# Minibinder replacements against a KaiB domain-containing protein

The target was a KaiB domain-containing protein from Pseudomonadota.

Target sequence: MSRSRNPDKASGTAATTVVVMRLYIAGSAPNSIQAIANLEAICREHLKGIHKLEIVDILEQPQRAMADGVLVTPSLTKVSPLPAANVVGNLNDKNKVLLALGIKGKVA

Starting binder: MSEREKEKMRRFFRVLKRFLRSMPPEERKAYIKEAKRELEEFFEDDDDFYALLRAFLEEEEKEQ

Predicted structure:
Amino acid sequence: MSRSRNPDKASGTAATTVVVMRLYIAGSAPNSIQAIANLEAICREHLKGIHKLEIVDILEQPQRAMADGVLVTPSLTKVSPLPAANVVGNLNDKNKVLLALGIKGKVA
Amino acid sequence: MSEREKEKMRRFFRVLKRFLRSMPPEERKAYIKEAKRELEEFFEDDDDFYALLRAFLEEEEKEQ
Repeated sequence: MSRSRNPDKASGTAATTVVVMRLYIAGSAPNSIQAIANLEAICREHLKGIHKLEIVDILEQPQRAMADGVLVTPSLTKVSPLPAANVVGNLNDKNKVLLALGIKGKVA
Repeated sequence: MSEREKEKMRRFFRVLKRFLRSMPPEERKAYIKEAKRELEEFFEDDDDFYALLRAFLEEEEKEQ
């Protein structure tokens, strides 16, 4: 039965897609600091506030890290839109991050 | 590293140890192996957390 109620699609919402991301970090570790800076720059340059970013510090939320299966940080997860993607490291390879997030490098 | 961050780090490793010990031995071994593989990918920029995590995983691997 494919006739389920999908109100988000049935509402006639425009194709504006919000990129939902989660970045797992480990406190003030150097790689975590760098990943935050790199990701925030990418969001400013390419998403212009059309994104949702949650930063999860695994030192603050260790049980969540275990439940989410994240141990090595920094770890970026694209939650939506599909397909899901994951990038581990300090996110210094901007093109790799853009590709994972589904962001085309040049639009104009 | 601040004393507050050191305390959070000690708590993290206590939680991780309990988590690992709650899973079946074969699943635990696989988890540790994958975590070590991911850590080696990022060895270039060692920080205190990476060093502690690596030492912890090596110890848990030996004590299984």

All structures and outcomes here were predicted by a model, and none was measured.

## Binder helices and the target's Met66 and Leu71

The first candidate was Lys8Asn + Leu16Trp + Phe19Leu, in helix 1. Lys8 had formed a salt bridge with target Glu60, Leu16 had touched target Met66 and Leu71, and Phe19 had touched Met66. Swapped into the starting design, these replacements severely impaired predicted binding. No reliable pose emerged; lost charge pairing or crowding by tryptophan could have contributed.

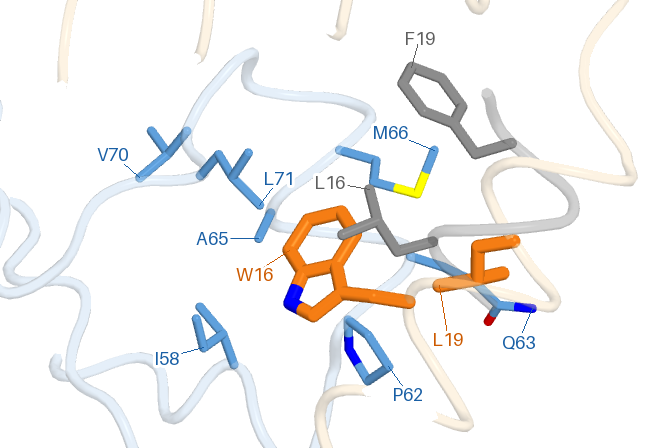
Leu16Trp and Phe19Leu near target Met66 and Leu71, with old side chains gray, new ones orange and target residues blue. Here and below, any dashes link polar atoms that lie close in one sampled model; the text counts only contacts that most of the models share.

Leu16Val + Tyr31Phe + Leu53Lys changed one residue per helix, each of which had touched target Leu71. The binder's modelled hold became far looser. Its placement was uncertain, but lysine probably put a costly charge in a hydrophobic cluster.

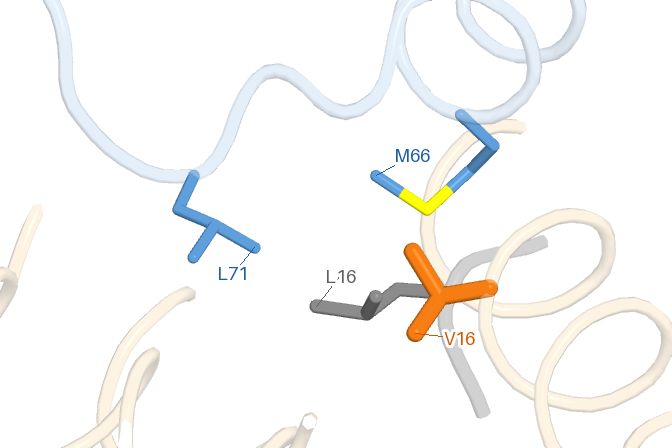
Leu16Val beside target Met66 and Leu71.

Glu5Asp + Phe12Arg + Leu53Ala came next. In helix 1, Glu5 had hydrogen-bonded to target Ser28, and Phe12 had nestled among target Ile58, Leu59, Pro62, Met66 and Leu71; Leu53 had also met Leu71. Predicted recognition was much poorer than for the starting design. No dependable pose was found, though arginine seemed ill suited to that nonpolar patch.

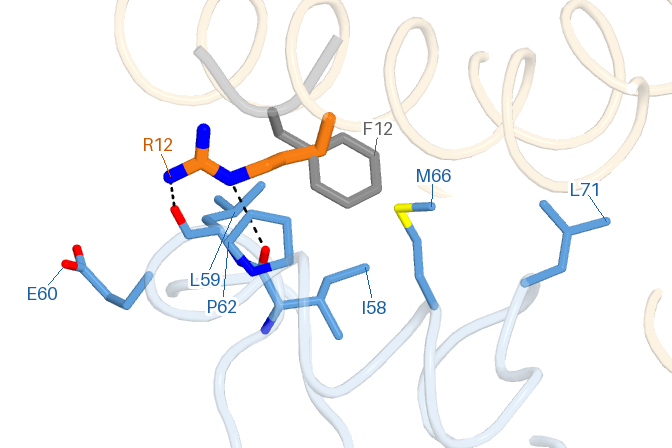
Phe12Arg among target Ile58, Leu59, Pro62 and Met66.

Glu5Leu + Leu16Tyr + Leu53Phe replaced the partner of target Ser28 and enlarged two leucines touching target Leu71. Computed affinity declined sharply. The Ser28 hydrogen bonds vanished, Tyr16 kept only target Met66, and Phe53 merely grazed Leu71. Lost bonds and poorly fitting rings may both have mattered.

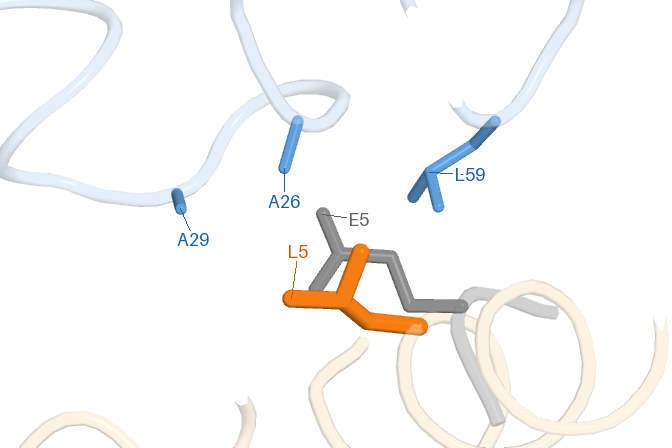
Glu5Leu near target Ala26, Ala29 and Leu59, with the old binder overlaid on the new pose.

Phe12Pro + Phe19Tyr + Asp47Ser altered two rings touching target Met66 and a loop residue that had skimmed target Ala29, Pro30 and Asn31. Binding was expected to be far weaker than the starting design's. The pose was unresolved; proline likely disrupted helix 1 besides removing a large contact surface.

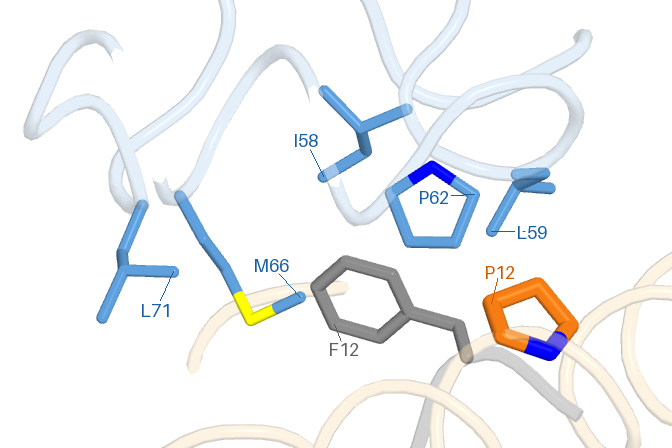
Phe12Pro facing target Ile58, Leu59, Pro62 and Met66.

In Phe19Val + Ala35Leu + Leu39Met, Phe19 had touched target Met66, while in helix 2 Ala35 had brushed target Leu71 and Val72, and Leu39 had rested on Val72. Together the replacements impaired predicted binding. Val19 and Met39 kept those partners and Leu35 met Leu71, so the contacts did not explain the decline.

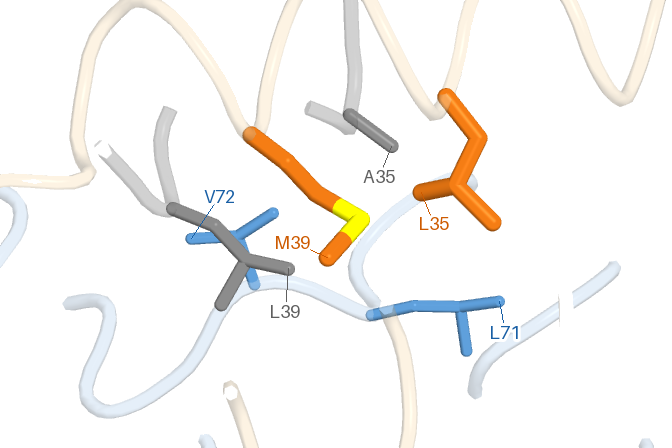
Ala35Leu and Leu39Met beside target Leu71 and Val72.

## The binder loop and the edge of helix 1

Asp47Ala removed the loop carboxylate lying near target Ala29, Pro30 and Asn31. The modelled hold was about as tight as the starting design's. Ala47 made no lasting contact, suggesting that the aspartate had contributed little in this setting.

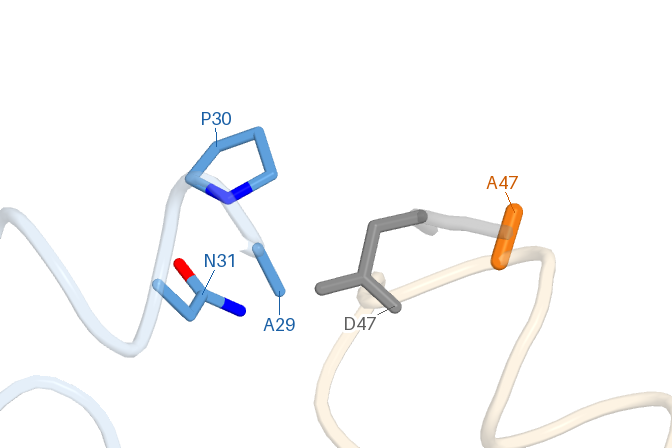
Asp47Ala near target Ala29, Pro30 and Asn31.

Asp47Phe put a ring at the same lightly engaged position. Predicted recognition roughly equalled the starting design's. Phe47 reached target Val72 and Val88, and its backbone hydrogen-bonded to target Asn31. Binder Phe49, however, lost target Ile58 and Leu59, perhaps cancelling the gain.

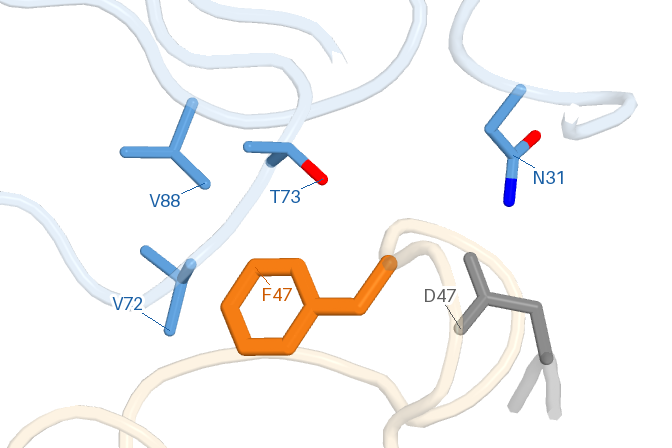
Asp47Phe near target Asn31, Val72 and Val88, with the old binder overlaid on the new pose.

Arg11Met changed a helix 1 residue with no consistent target partner. Computed affinity held about steady. Methionine found no partner either, which probably explained the indifference.

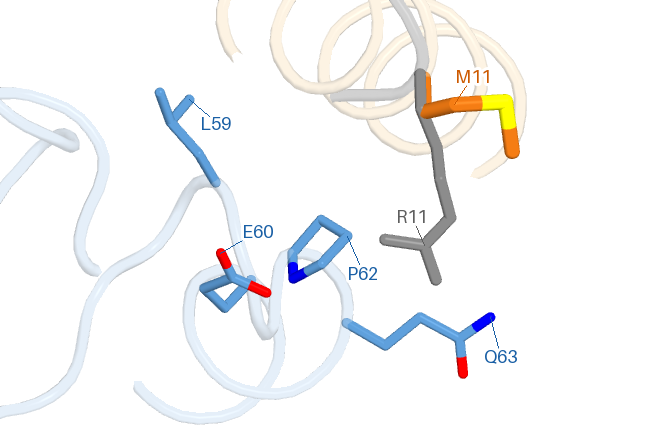
Arg11Met near target Leu59, Glu60, Pro62 and Gln63.

Phe19Tyr, now alone, added a hydroxyl to the ring against target Met66. Expected binding was on par with the starting design, still the best design so far. Tyr19 kept the contact and hydrogen-bonded to the Met66 backbone, possibly just replacing a bond to water. This tolerance pointed toward proline as the main problem in the earlier combination.

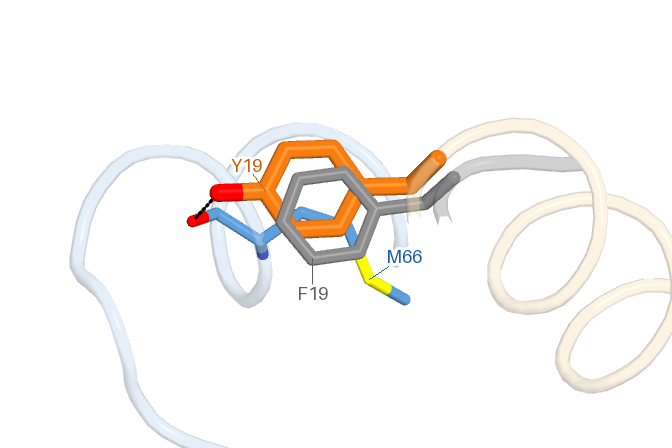
Phe19Tyr beside target Met66.

## Helix 2 and the target's Val72

Glu38Ile replaced a helix 2 glutamate lying against target Val72. The replacement boosted predicted binding and was carried forward. Ile38 touched both target Val72 and Val88, and a branched hydrocarbon plausibly suited these valines better than a charge. Elsewhere, binder Asp47 gained hydrogen bonds to target Asn31, while binder Tyr31 eased off target Leu71 and binder Phe49 off target Leu59.

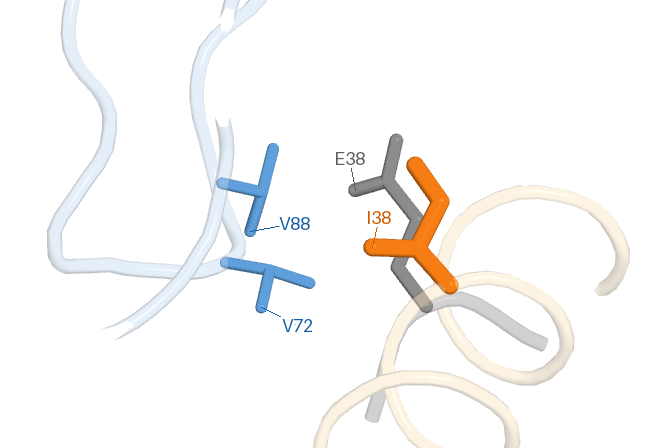
Glu38Ile against target Val72 and Val88.

Phe42Gln + Asp45Gln + Phe49Trp spanned helix 2, the loop and helix 3. Phe42 had touched target Val88, Asp45 had grazed target Asn31, and Phe49 had met target Ala26 and Ile58. The modelled hold was neither clearly tighter nor looser than with Glu38Ile alone. Gln42 kept Val88, Gln45 hydrogen-bonded to target Asn31 and Asn90, and Trp49 to target Thr73. The cost of stripping water from polar groups may have offset these bonds.

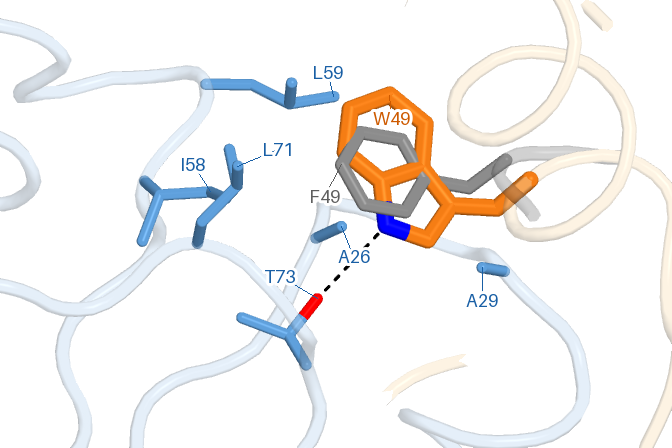
Phe49Trp among target Ala26, Ala29, Leu59 and Thr73.

Leu39Lys placed a charge where leucine had rested on target Val72. Predicted recognition was poorer than in the best design so far. Lys39 found no stable contact, and binder Leu16 and Leu53 lost target Leu71, suggesting that the charge unsettled the surrounding hydrophobic cluster.

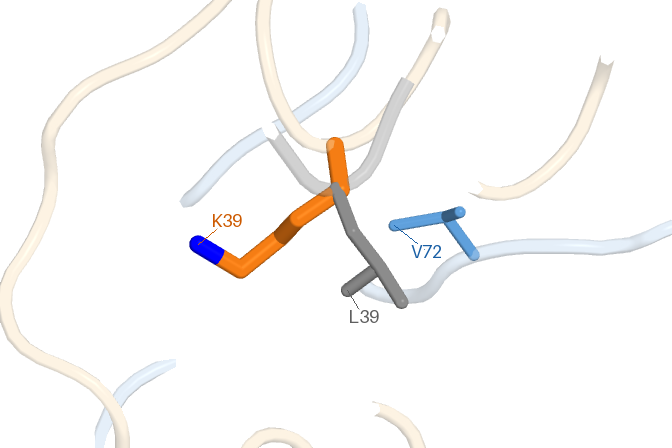
Leu39Lys near target Val72.

Ala35Tyr enlarged the small residue just within reach of target Leu71 and Val72. Computed affinity declined steeply. Tyr35 touched Leu71, but binder Leu16 lost it, and binder Val15 lost target Met66. Bulk here probably displaced neighbouring contacts, consistent with the decline of the candidate containing Ala35Leu.

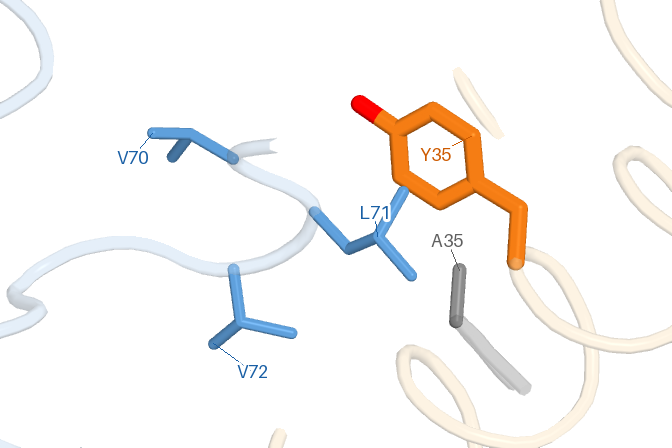
Ala35Tyr beside target Val70, Leu71 and Val72.

## Helix 1 and the target's Leu59

Glu5Gln + Phe12Val + Ile38Val changed the respective partners of target Ser28, the patch around target Leu59, and target Val72 and Val88. Binding was expected to be much weaker than for the best design so far. Gln5 lost the hydrogen bonds, Val12 no longer reached target Met66 or Leu71, and Val38 lost Val88. Both new valines were probably too short, though no single cause was isolated.

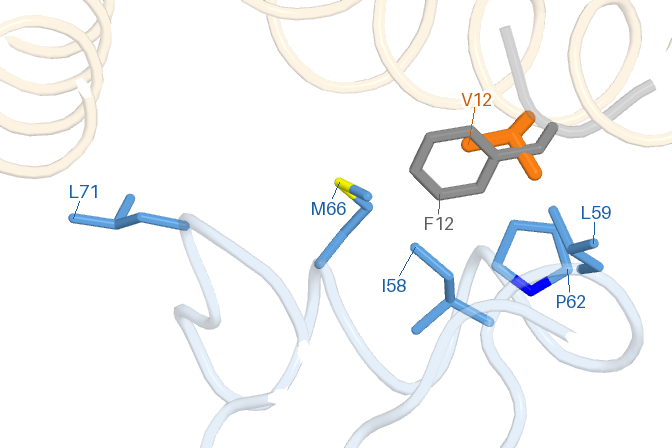
Phe12Val facing target Ile58, Leu59, Pro62, Met66 and Leu71.

Met9Gln made a helix 1 contact with target Leu59 more polar. Swapped into the best design so far, it left predicted binding essentially unaltered. Gln9 still touched Leu59, so a side chain of similar length apparently sufficed.

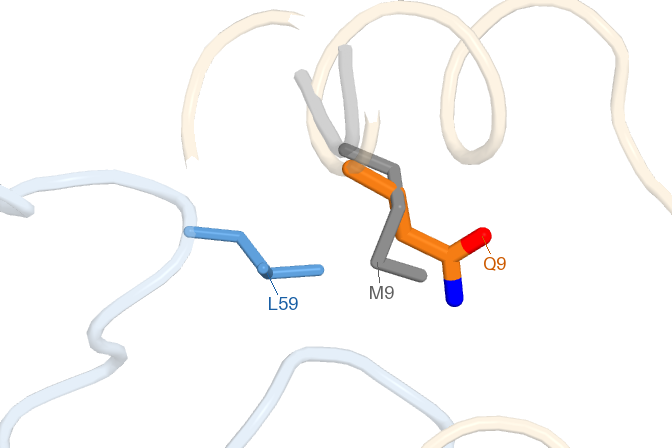
Met9Gln beside target Leu59.

## Around the target's Asn31 and Leu71

In Tyr31Phe + Asp47Glu + Phe49Tyr, binder Tyr31 had only brushed target Leu71, Asp47 had hydrogen-bonded to target Asn31, and Phe49 had touched target Ala26 and Ile58. The modelled hold became tighter, and all three were kept alongside Glu38Ile. Phe31 settled against Leu71, Glu47 kept the Asn31 bonds while reaching target Ala29 and Pro30, and Tyr49 added a hydrogen bond to the Leu71 backbone. Closer nonpolar contact, longer reach and the new hydroxyl could each have helped.

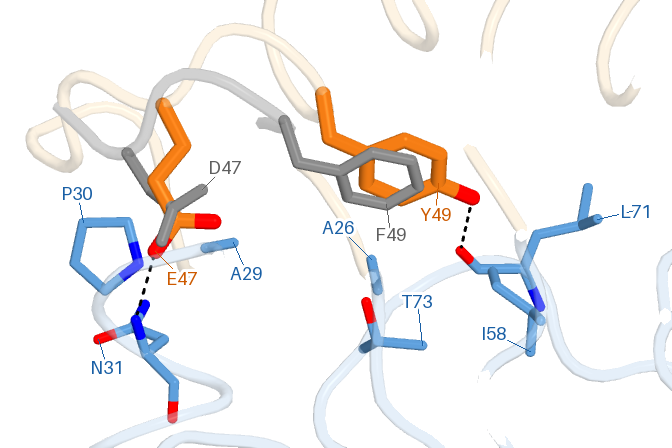
Phe49Tyr and Asp47Glu near target Ala26, Pro30, Asn31 and Leu71.

Ile38Leu + Asp45Glu + Glu47Asp changed a partner of target Val72 and two loop residues hydrogen-bonded to target Asn31. Predicted recognition was poorer than in the best design so far. Leu38 kept Val72, but binder Leu39 and Phe42 lost it. Glu45 disengaged, and Asp47 held Asn31 without reaching target Ala29 or Pro30. With charges unchanged, side-chain shape and length were the likely causes.

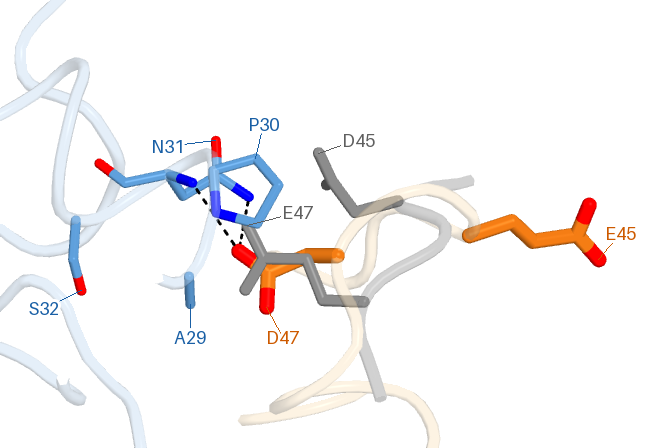
Glu47Asp and Asp45Glu near target Ala29, Pro30 and Asn31.

## The whole interface

The best design overall carried Tyr31Phe + Glu38Ile + Asp47Glu + Phe49Tyr. Its interface was modelled with confidence, and its predicted binding was far better than the starting design's.

Final binder: MSEREKEKMRRFFRVLKRFLRSMPPEERKAFIKEAKRILEEFFEDDEDYYALLRAFLEEEEKEQ

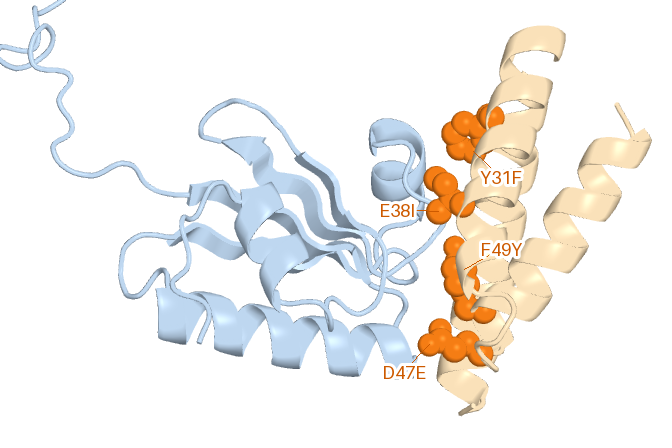
The final complex, with the target pale blue, the binder pale orange and replaced side chains as orange spheres.

The predictions favored close hydrophobic cover of the target: binder Phe12 on the Ile58, Leu59, Pro62 and Met66 patch; Leu16, Phe31 and Leu53 around target Leu71; and Ile38 and Leu39 on target Val72. Isoleucine at 38 was the only gain traced to a single replacement.

Around that core, they favored keeping binder Glu5 at target Ser28, Lys8 at target Glu60, Asp45 and Glu47 at target Asn31, and Tyr49 at the target's Leu71 backbone, although that evidence came from combined replacements. Binder positions 9, 11 and 19 tolerated glutamine, methionine and tyrosine, respectively.

The predictions disfavored bulk at binder position 35, lysine at 39, and every combination that replaced Phe12, Leu16 or Leu53. Extra hydrogen bonds alone did not reliably improve predicted binding.